# A nanobody against ribosomal protein L7ae

The starting design is a nanobody modelled against a largely helical patch of 50S ribosomal protein L7ae, from an unclassified Eubacteriales bacterium.

Target: MNKALGMIGLAKRAGKITSGEFLCEKTIKNGQSHLIIIAADISENAKKAILNACSNYGVEYIEFSSSAELGKAIGADSRMVISVNDENFKNAILSKIERIDE

Starting nanobody: EVQLVESGGGTVQPGGSLRLSCEVSGTISKIYALGWDRQAPGKQRELVATINSDGRTTYADSVKGRFAISRDKDKNTVYLEMNNLKPEDTAVYYCDVGFTRPGSGEIIRSWGQGTQVTVSS

The predicted pose of the binder on its target:
């Protein structure tokens, strides 16, 4: 199991995840979001909207995994966007993500 | 060190009931979520039920109305009451817990050794 996906799943079980474009945009705007995770297969229109919100409200984002894998990790079908609403889970998730070029 | 001990598994006929228990012991600071996953032979592991620190519960669609998760906060014990069991519920059931280590605050997700549930006529 990918350790980052496992940590995302735990964050969901702990009640610290919001998912879906509309609801994630709300968490960005209301200050609840600590990290936005965007599936690599997100549509251009959805990506533009969520990135604009992240930029305007100063919320960090990453592209990670696929909509199928993100959905499965949180017990859903597919999810293009998820919001991590807790700083400790943000750090735990980021620590598990393997990066080649930072 | 954290230990997760599952118990209560066994063999039962279709329509029967079982109650699983998982006791979480060891050096832990905070529990974020407790729950049960299961894995049938040749299949991927799946969520069965979970309860978070706020008492909110989540169930897989396949078990809704038949299974009930509960927690004893004083003992760090989570239970799964399984009713109206079906052959497709046959699997190894794993206690699945998210917690923090005292001191460091590191978030850890851990699973027990599992307990076998077999539903056969």
């Amino acid at each position: 199991m990918n350790k980052a996906l496992g940590m995302i799943g735990l964050a969901k079980r702990a009640g610290k995840i919001t998912s879906g474009e509309f609801l994630c945009e709300k968490t960005i705007k209301n200050g609840q979001s600590h990290l936005i995770i965007i599936a690599a297969d997100i549509s251009e229109n959805a990506k533009k909207a969520i990135l604009n919100a992240c930029s305007n409200y100063g919320v960090e984002y990453i592209e990670f995994s696929s909509s199928a894998e993100l959905g499965k990790a949180i017990g859903a079908d597919s999810r293009m966007v998820i919001s991590v609403n807790d700083e400790n889970f943000k750090n735990a998730i980021l620590s598990k993500i393997e990066r080649i070029d930072e | 060190e954290v230990q997760l001990v599952e118990s209560g598994g066994g063999t039962v006929q279709p329509g029967g009931s079982l109650r699983l228990s998982c006791e979480v012991s060891g050096t832990i600071s905070k529990i974020y979520a407790l729950g049960w996953d299961r894995q049938a032979p040749g299949k991927q592991r799946e969520l069965v039920a979970t309860i978070n620190s706020d008492g909110r519960t989540t169930y897989a669609d396949s078990v809704k109305g038949r299974f009930a998760i509960s927690r004893d906060k004083d003992k760090n014990t989570v239970y799964l009451e399984m009713n109206n069991l079906k052959p497709e519920d046959t699997a190894v059931y794993y206690c699945d817990v998210g917690f923090t280590r005292p001191g460091s605050g590191e978030i850890i997700r851990s699973w027990g050794q599992g307990t076998q549930v077999t539903v056969s006529s």

Every structure and binding effect here is computed, not measured. Numbering is sequential along each chain, not by an antibody scheme.

The target's Arg13 forms salt bridges with the binder's Asp37 and Asp96 and packs against its Ala33 and Thr50. Nearby, the binder's Tyr32 rests on the target's Ala14 and Phe89, while Ile107, in CDR3, covers the target's Met7, Asn88, Phe89 and Ala92. Each design mutates the incumbent, the best binder so far.

## Around the target's Arg13 and Phe89

The binder's Thr50 touches the target's Arg13, Asn52 touches Ala14, and Ile107 lies against Phe89. If only improvements are worth making, does Thr50Asp with Asn52Ile and Ile107Leu qualify?

It doesn't; predicted binding falls sharply. No reliable pose emerges, so contacts cannot identify the cause.

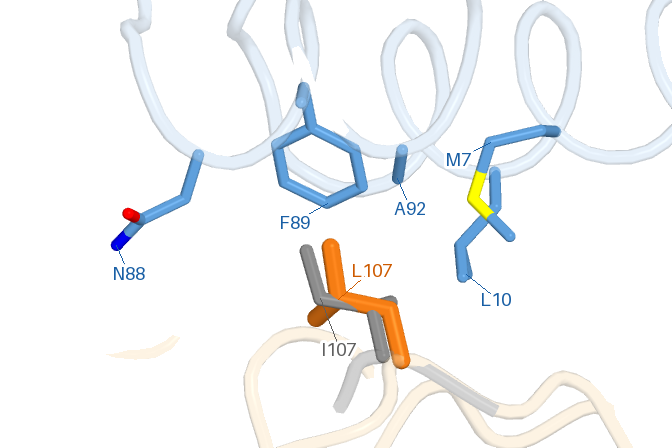
Ile107Leu near the target's Met7, Asn88 and Phe89, with the old side chain gray, the new one orange and target residues blue. Each close-up shows one of several predicted models, with close polar atoms joined by dashes; some don't hold up in repeat predictions, and the text doesn't count them.

The binder's Gly98 grazes the target's Leu10. Could Gly98Phe, with Thr50Val beside Arg13 and Ile107Val beside Phe89, weaken the interaction?

Yes, it likely weakens it greatly. The model finds no convincing placement. Phenylalanine may not fit where glycine sat, but it is not tested alone.

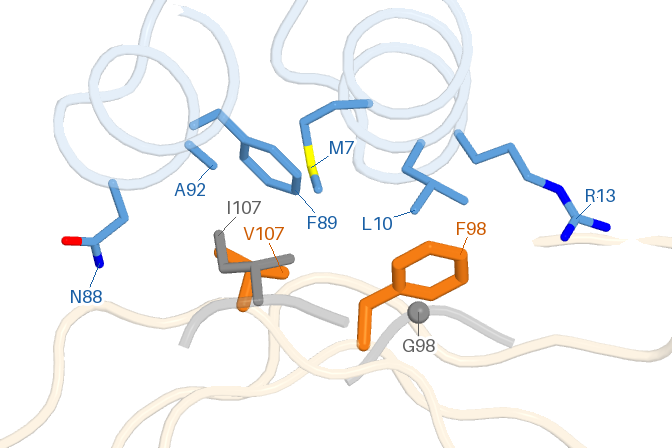
Ile107Val and Gly98Phe near the target's Leu10, Arg13 and Phe89.

The binder's Ala33, in CDR1, contacts only the target's Arg13. Does Ala33Val weaken the interaction?

No, it is predicted to tighten, and this design becomes the incumbent. Valine also reaches the target's Ala14, probably filling space that alanine left empty. Neighboring Tyr32 gains packing on the target's Lys16 and Asp86 and a hydrogen bond to Asp86, although the binder's Gln44 and Arg109 lose hydrogen bonds.

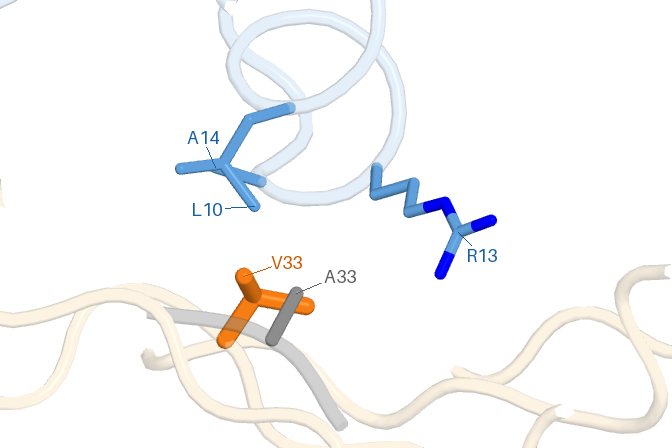
Ala33Val beside the target's Leu10, Arg13 and Ala14.

The binder's Tyr32 now hydrogen-bonds to the target's Asp86 and Asn88, Val33 spans Arg13 and Ala14, and Ile107 still covers Phe89. What is the likely effect of Tyr32Phe, Val33Ala and Ile107Leu?

Likely a large loss, with a shifted pose. Lacking the hydroxyl, Phe32 makes neither hydrogen bond. Ala33 gives up the target's Ala14, and Leu107 loses Met7 and Ala92. Each may contribute.

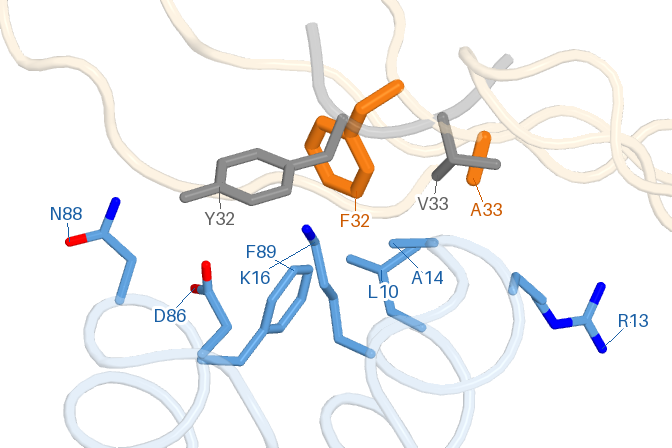
Tyr32Phe and Val33Ala near the target's Arg13, Ala14, Asp86 and Phe89.

## CDR3 and its neighbors

Ile107Val alone trims a carbon from the side chain covering the target's Met7, Asn88, Phe89 and Ala92. Which binds more tightly, this design or the incumbent?

The incumbent, by a wide predicted margin. The variant has no dependable pose, so contacts do not explain why so small a change costs so much here.

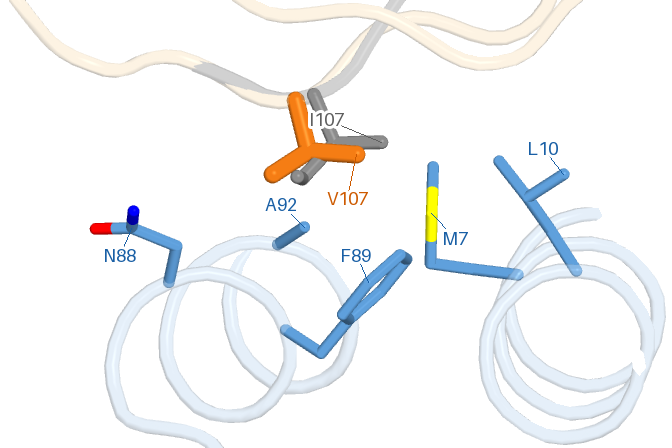
Ile107Val among the target's Met7, Asn88, Phe89 and Ala92.

The binder's Asp96 pairs with the target's Arg13, Thr100 brushes Asn88, Ile107 meets Phe89, and Arg109 lies on Leu10. Do Asp96Gly, Thr100Ile, Ile107Pro and Arg109Asp make the cut?

They don't; computed binding drops steeply and the pose becomes uncertain. Losing a salt bridge partner while proline constrains the loop could explain it.

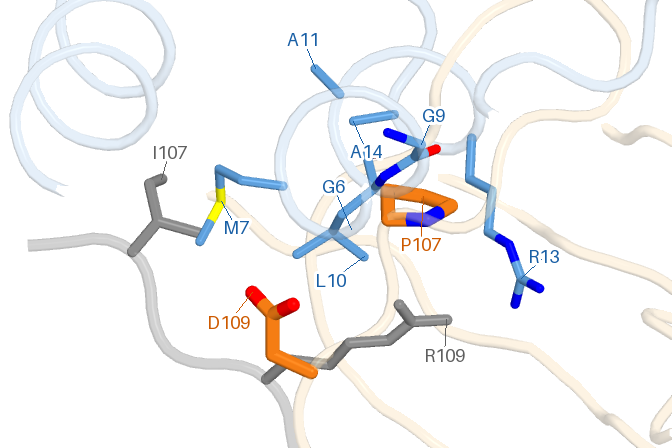
Ile107Pro and Arg109Asp overlaid on the incumbent's pose, near the target's Met7, Leu10 and Arg13.

Tyr32Leu and Val33Ile alter the binder's contacts with the target's Asp86 and Ala14, while Gly98Leu and Ile107His alter those with Leu10 and Phe89. Could they weaken binding?

Yes, probably severely. No trustworthy complex forms in the model. Crowding and the missing tyrosine hydroxyl are possible causes.

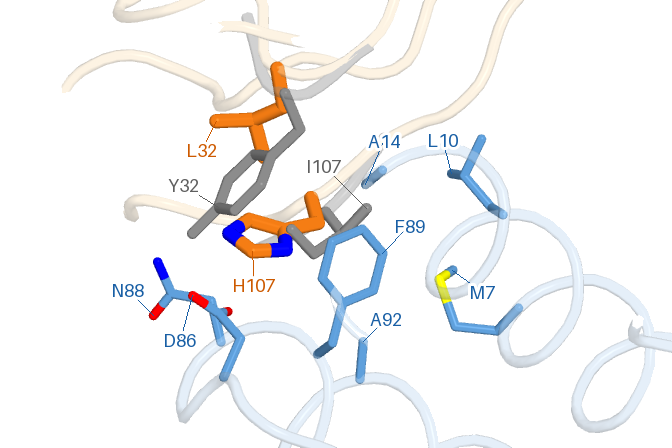
Ile107His and Tyr32Leu overlaid on the incumbent's pose, near the target's Met7, Asp86 and Phe89.

The binder's Val33 touches the target's Ala14, Gly98 and Arg109 sit by Leu10, and Ile107 sits by Phe89. Does combining Val33Gln, Gly98Trp, Ile107Trp and Arg109His weaken the interaction?

Yes, the prediction is far worse, with no settled pose. The tryptophans may be too bulky for this surface.

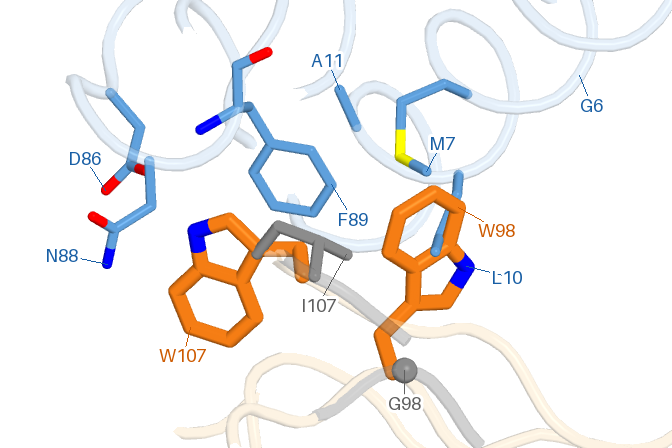
Ile107Trp and Gly98Trp overlaid on the incumbent's pose, near the target's Met7, Leu10 and Phe89.

The binder's Gly105 only skims the target's Asn88. What should Gly105Thr do?

Likely no real change, so the incumbent stays. Threonine packs on Asn88, but the binder's Tyr32 loses its Ala14 contact and Asp86 hydrogen bond, perhaps cancelling the gain.

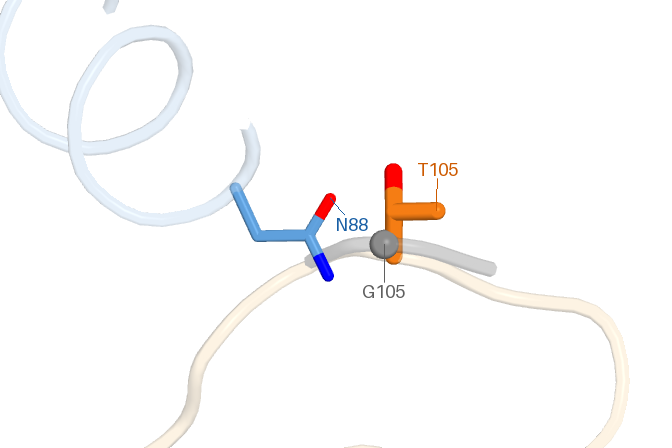
Gly105Thr beside the target's Asn88.

Tyr32Leu replaces the binder's link to the target's Asp86, Thr100Ser changes a light touch on Asn88, and Ile107Val trims the residue over Phe89. Does this design or the incumbent bind more tightly?

The incumbent is predicted to. Val107 keeps isoleucine's partners here, but Leu32 retains only Phe89 and Ser100 has no steady contact. The lost tyrosine interactions are a plausible cause.

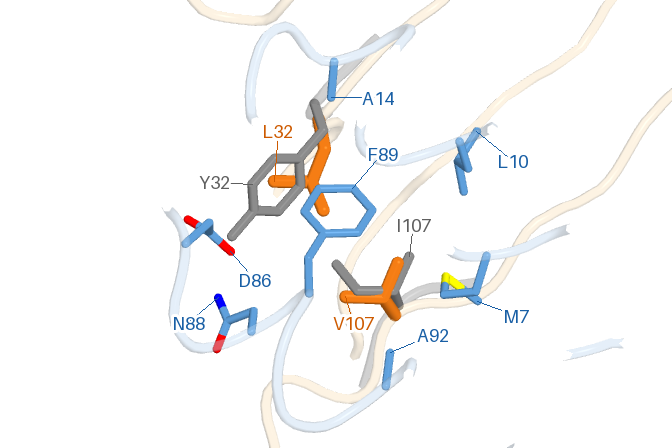
Ile107Val and Tyr32Leu near the target's Met7, Asp86, Asn88 and Phe89.

The binder's Val33 meets the target's Arg13 and Ala14, Gly105 skims Asn88, and Ile107 covers Met7 and Phe89. Would Val33Ile, Gly105Gln and Ile107Ser be worth making?

No; expected binding is much lower, and the placement is unreliable. Small, polar serine may cover those greasy residues poorly.

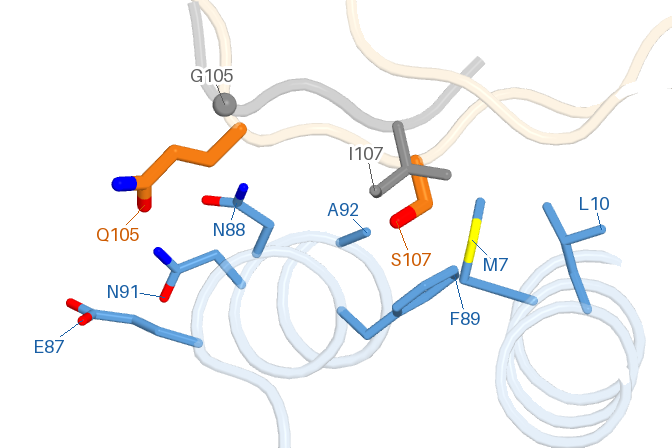
Ile107Ser and Gly105Gln overlaid on the incumbent's pose, near the target's Asn88, Phe89 and Asn91.

Could Tyr32Lys, Asp96Asn and Ile107Val, replacing the binder's partners for the target's Asp86, Arg13 and Phe89 respectively, weaken binding?

Yes, likely by a lot. No credible pose results. Ile107Val does this alone on the same incumbent, so the others cannot be judged.

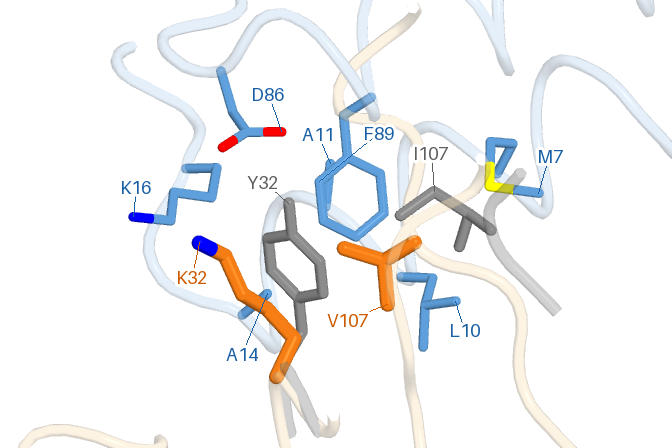
Ile107Val and Tyr32Lys overlaid on the incumbent's pose, near the target's Lys16, Asp86 and Phe89.

The binder's Arg109 packs on the target's Leu10, close to the like-charged Arg13, while Gly105 and Ile107 both meet Asn88. Does Gly105Thr with Ile107Val and Arg109Gln weaken the interaction?

No, the modelled interaction tightens, and the incumbent now carries all three mutations. Thr105 hydrogen-bonds to the target's Asn91, Val107 makes a backbone-to-backbone hydrogen bond with Asn88, and neutral Gln109 keeps Leu10. The binder's Asp37 and Asp96 lose their salt bridges. Neither Gly105Thr nor Ile107Val helps alone, so relieving charge repulsion may let the loop settle differently, though Arg109Gln is never isolated.

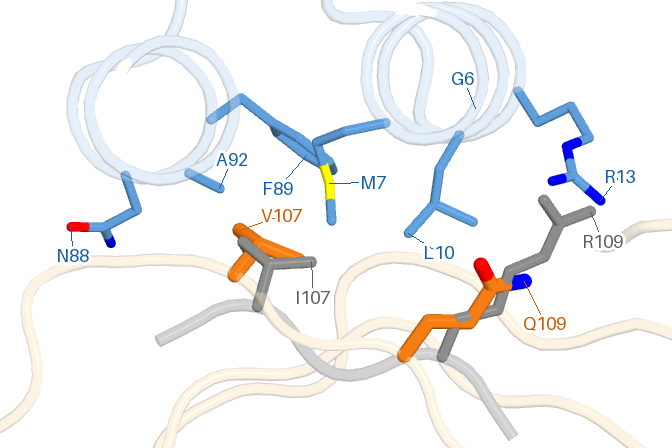
Ile107Val and Arg109Gln near the target's Leu10, Arg13, Asn88 and Phe89.

## Across the three loops

The binder's Thr50 packs on the target's Arg13, Asn52 hydrogen-bonds to the Ala14 backbone, and Thr105 bonds to Asn91. What is the likely effect of Thr50Lys, Asn52Gln and Thr105Ala?

Likely a loss. Lys50 bonds to the Arg13 backbone and the salt bridges return, but Gln52 and Ala105 lose their predecessors' hydrogen bonds. Those losses may outweigh the gains.

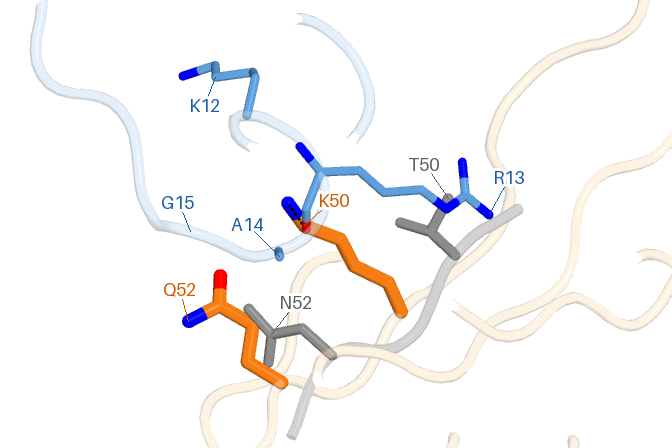
Asn52Gln and Thr50Lys beside the target's Arg13, Ala14 and Gly15.

The binder's Lys30 sits near the target's like-charged Lys16, while Asp54, Asp96 and Arg101 have no steady partners. Which binds more tightly, the incumbent or a design with Lys30Arg, Asp54Gly, Asp96Asn and Arg101Ser?

The new design is predicted to, and it takes over with all four mutations. Arg30, still near Lys16, forms a salt bridge with the target's Asp86, and the binder's Asp37 regains Arg13. Asn96 grazes Arg13, while Gly54 and Ser101 make no lasting contact. The salt bridges plausibly help, but no single mutation earns the credit.

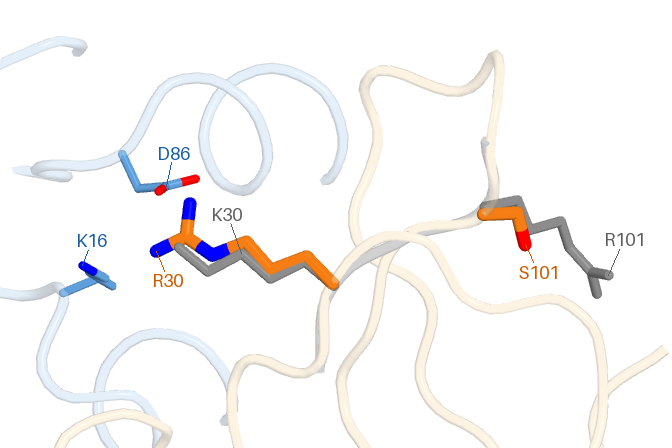
Lys30Arg and Arg101Ser, with the target's Lys16 and Asp86.

The binder's Tyr32 bonds to the target's Asp86 and Asn88, Asn96 grazes Arg13, and Val107 bonds to the Asn88 backbone. Do Tyr32Arg, Asn96Met and Val107Ile count as an improvement?

They don't; predicted binding plunges and no clear pose remains. Arginine may replace the aromatic ring poorly, especially beside the target's positive Lys16.

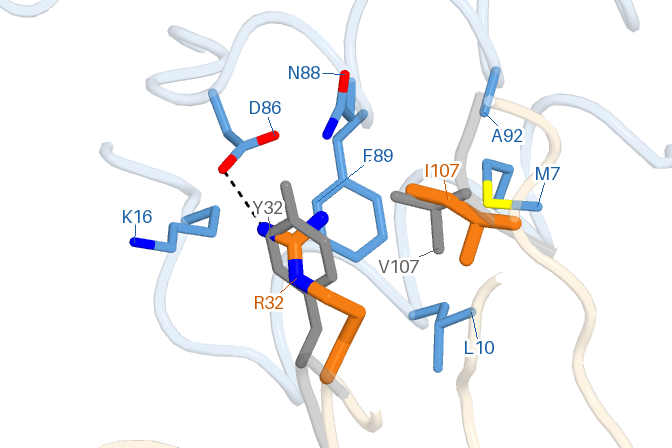
Tyr32Arg and Val107Ile near the target's Lys16, Asp86, Asn88 and Phe89.

The binder's Val107 packs on the target's Met7, Asn88 and Phe89. Could Val107Ile alone weaken the interaction?

Yes, it likely does. Isoleucine reaches the target's Ala92 and the binder's Asn96 bonds to Arg13, but the backbone bond to Asn88 disappears and Tyr32 lets go of Lys16 and Asp86. The best size at position 107 apparently depends on the surrounding residues.

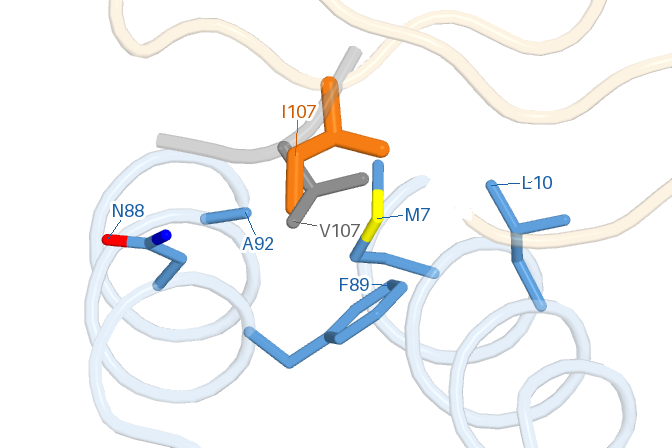
Val107Ile among the target's Met7, Asn88, Phe89 and Ala92.

## What the target wants

The best design carries Lys30Arg, Ala33Val, Asp54Gly, Asp96Asn, Arg101Ser, Gly105Thr, Ile107Val and Arg109Gln. It is predicted to bind far better than the start, with a confidently modelled interface.

Final nanobody: EVQLVESGGGTVQPGGSLRLSCEVSGTISRIYVLGWDRQAPGKQRELVATINSGGRTTYADSVKGRFAISRDKDKNTVYLEMNNLKPEDTAVYYCNVGFTSPGSTEVIQSWGQGTQVTVSS

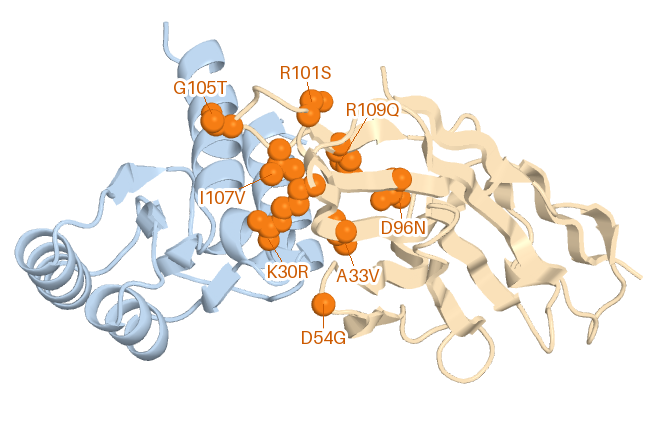
The final complex, with the target pale blue, the binder pale orange and side chains that differ from the start as orange spheres.

In CDR1, the predictions favor Tyr32, which packs on the target's Phe89 and hydrogen-bonds to Asp86 and Asn88, and a compact hydrophobic Val33 against Leu10, Arg13 and Ala14. Arg30 supplies a positive partner for Asp86. The favored design surrounds the target's Arg13 with acidic Asp37 and packing from Leu47 and Thr50, and keeps Asn52 on Ala14.

In CDR3, the predictions favor a combination: hydrogen-bonding Thr105 at the target's Asn91, small branched Val107 over Met7 and Phe89, and uncharged Gln109 on Leu10. The binder's Glu106 adds a salt bridge to the target's Arg99.

They disfavor designs that replace Tyr32, put bulk at position 98, or use anything but valine or isoleucine at 107, although those mutations always come with others. Even the choice between valine and isoleucine should be checked against the rest of the loop.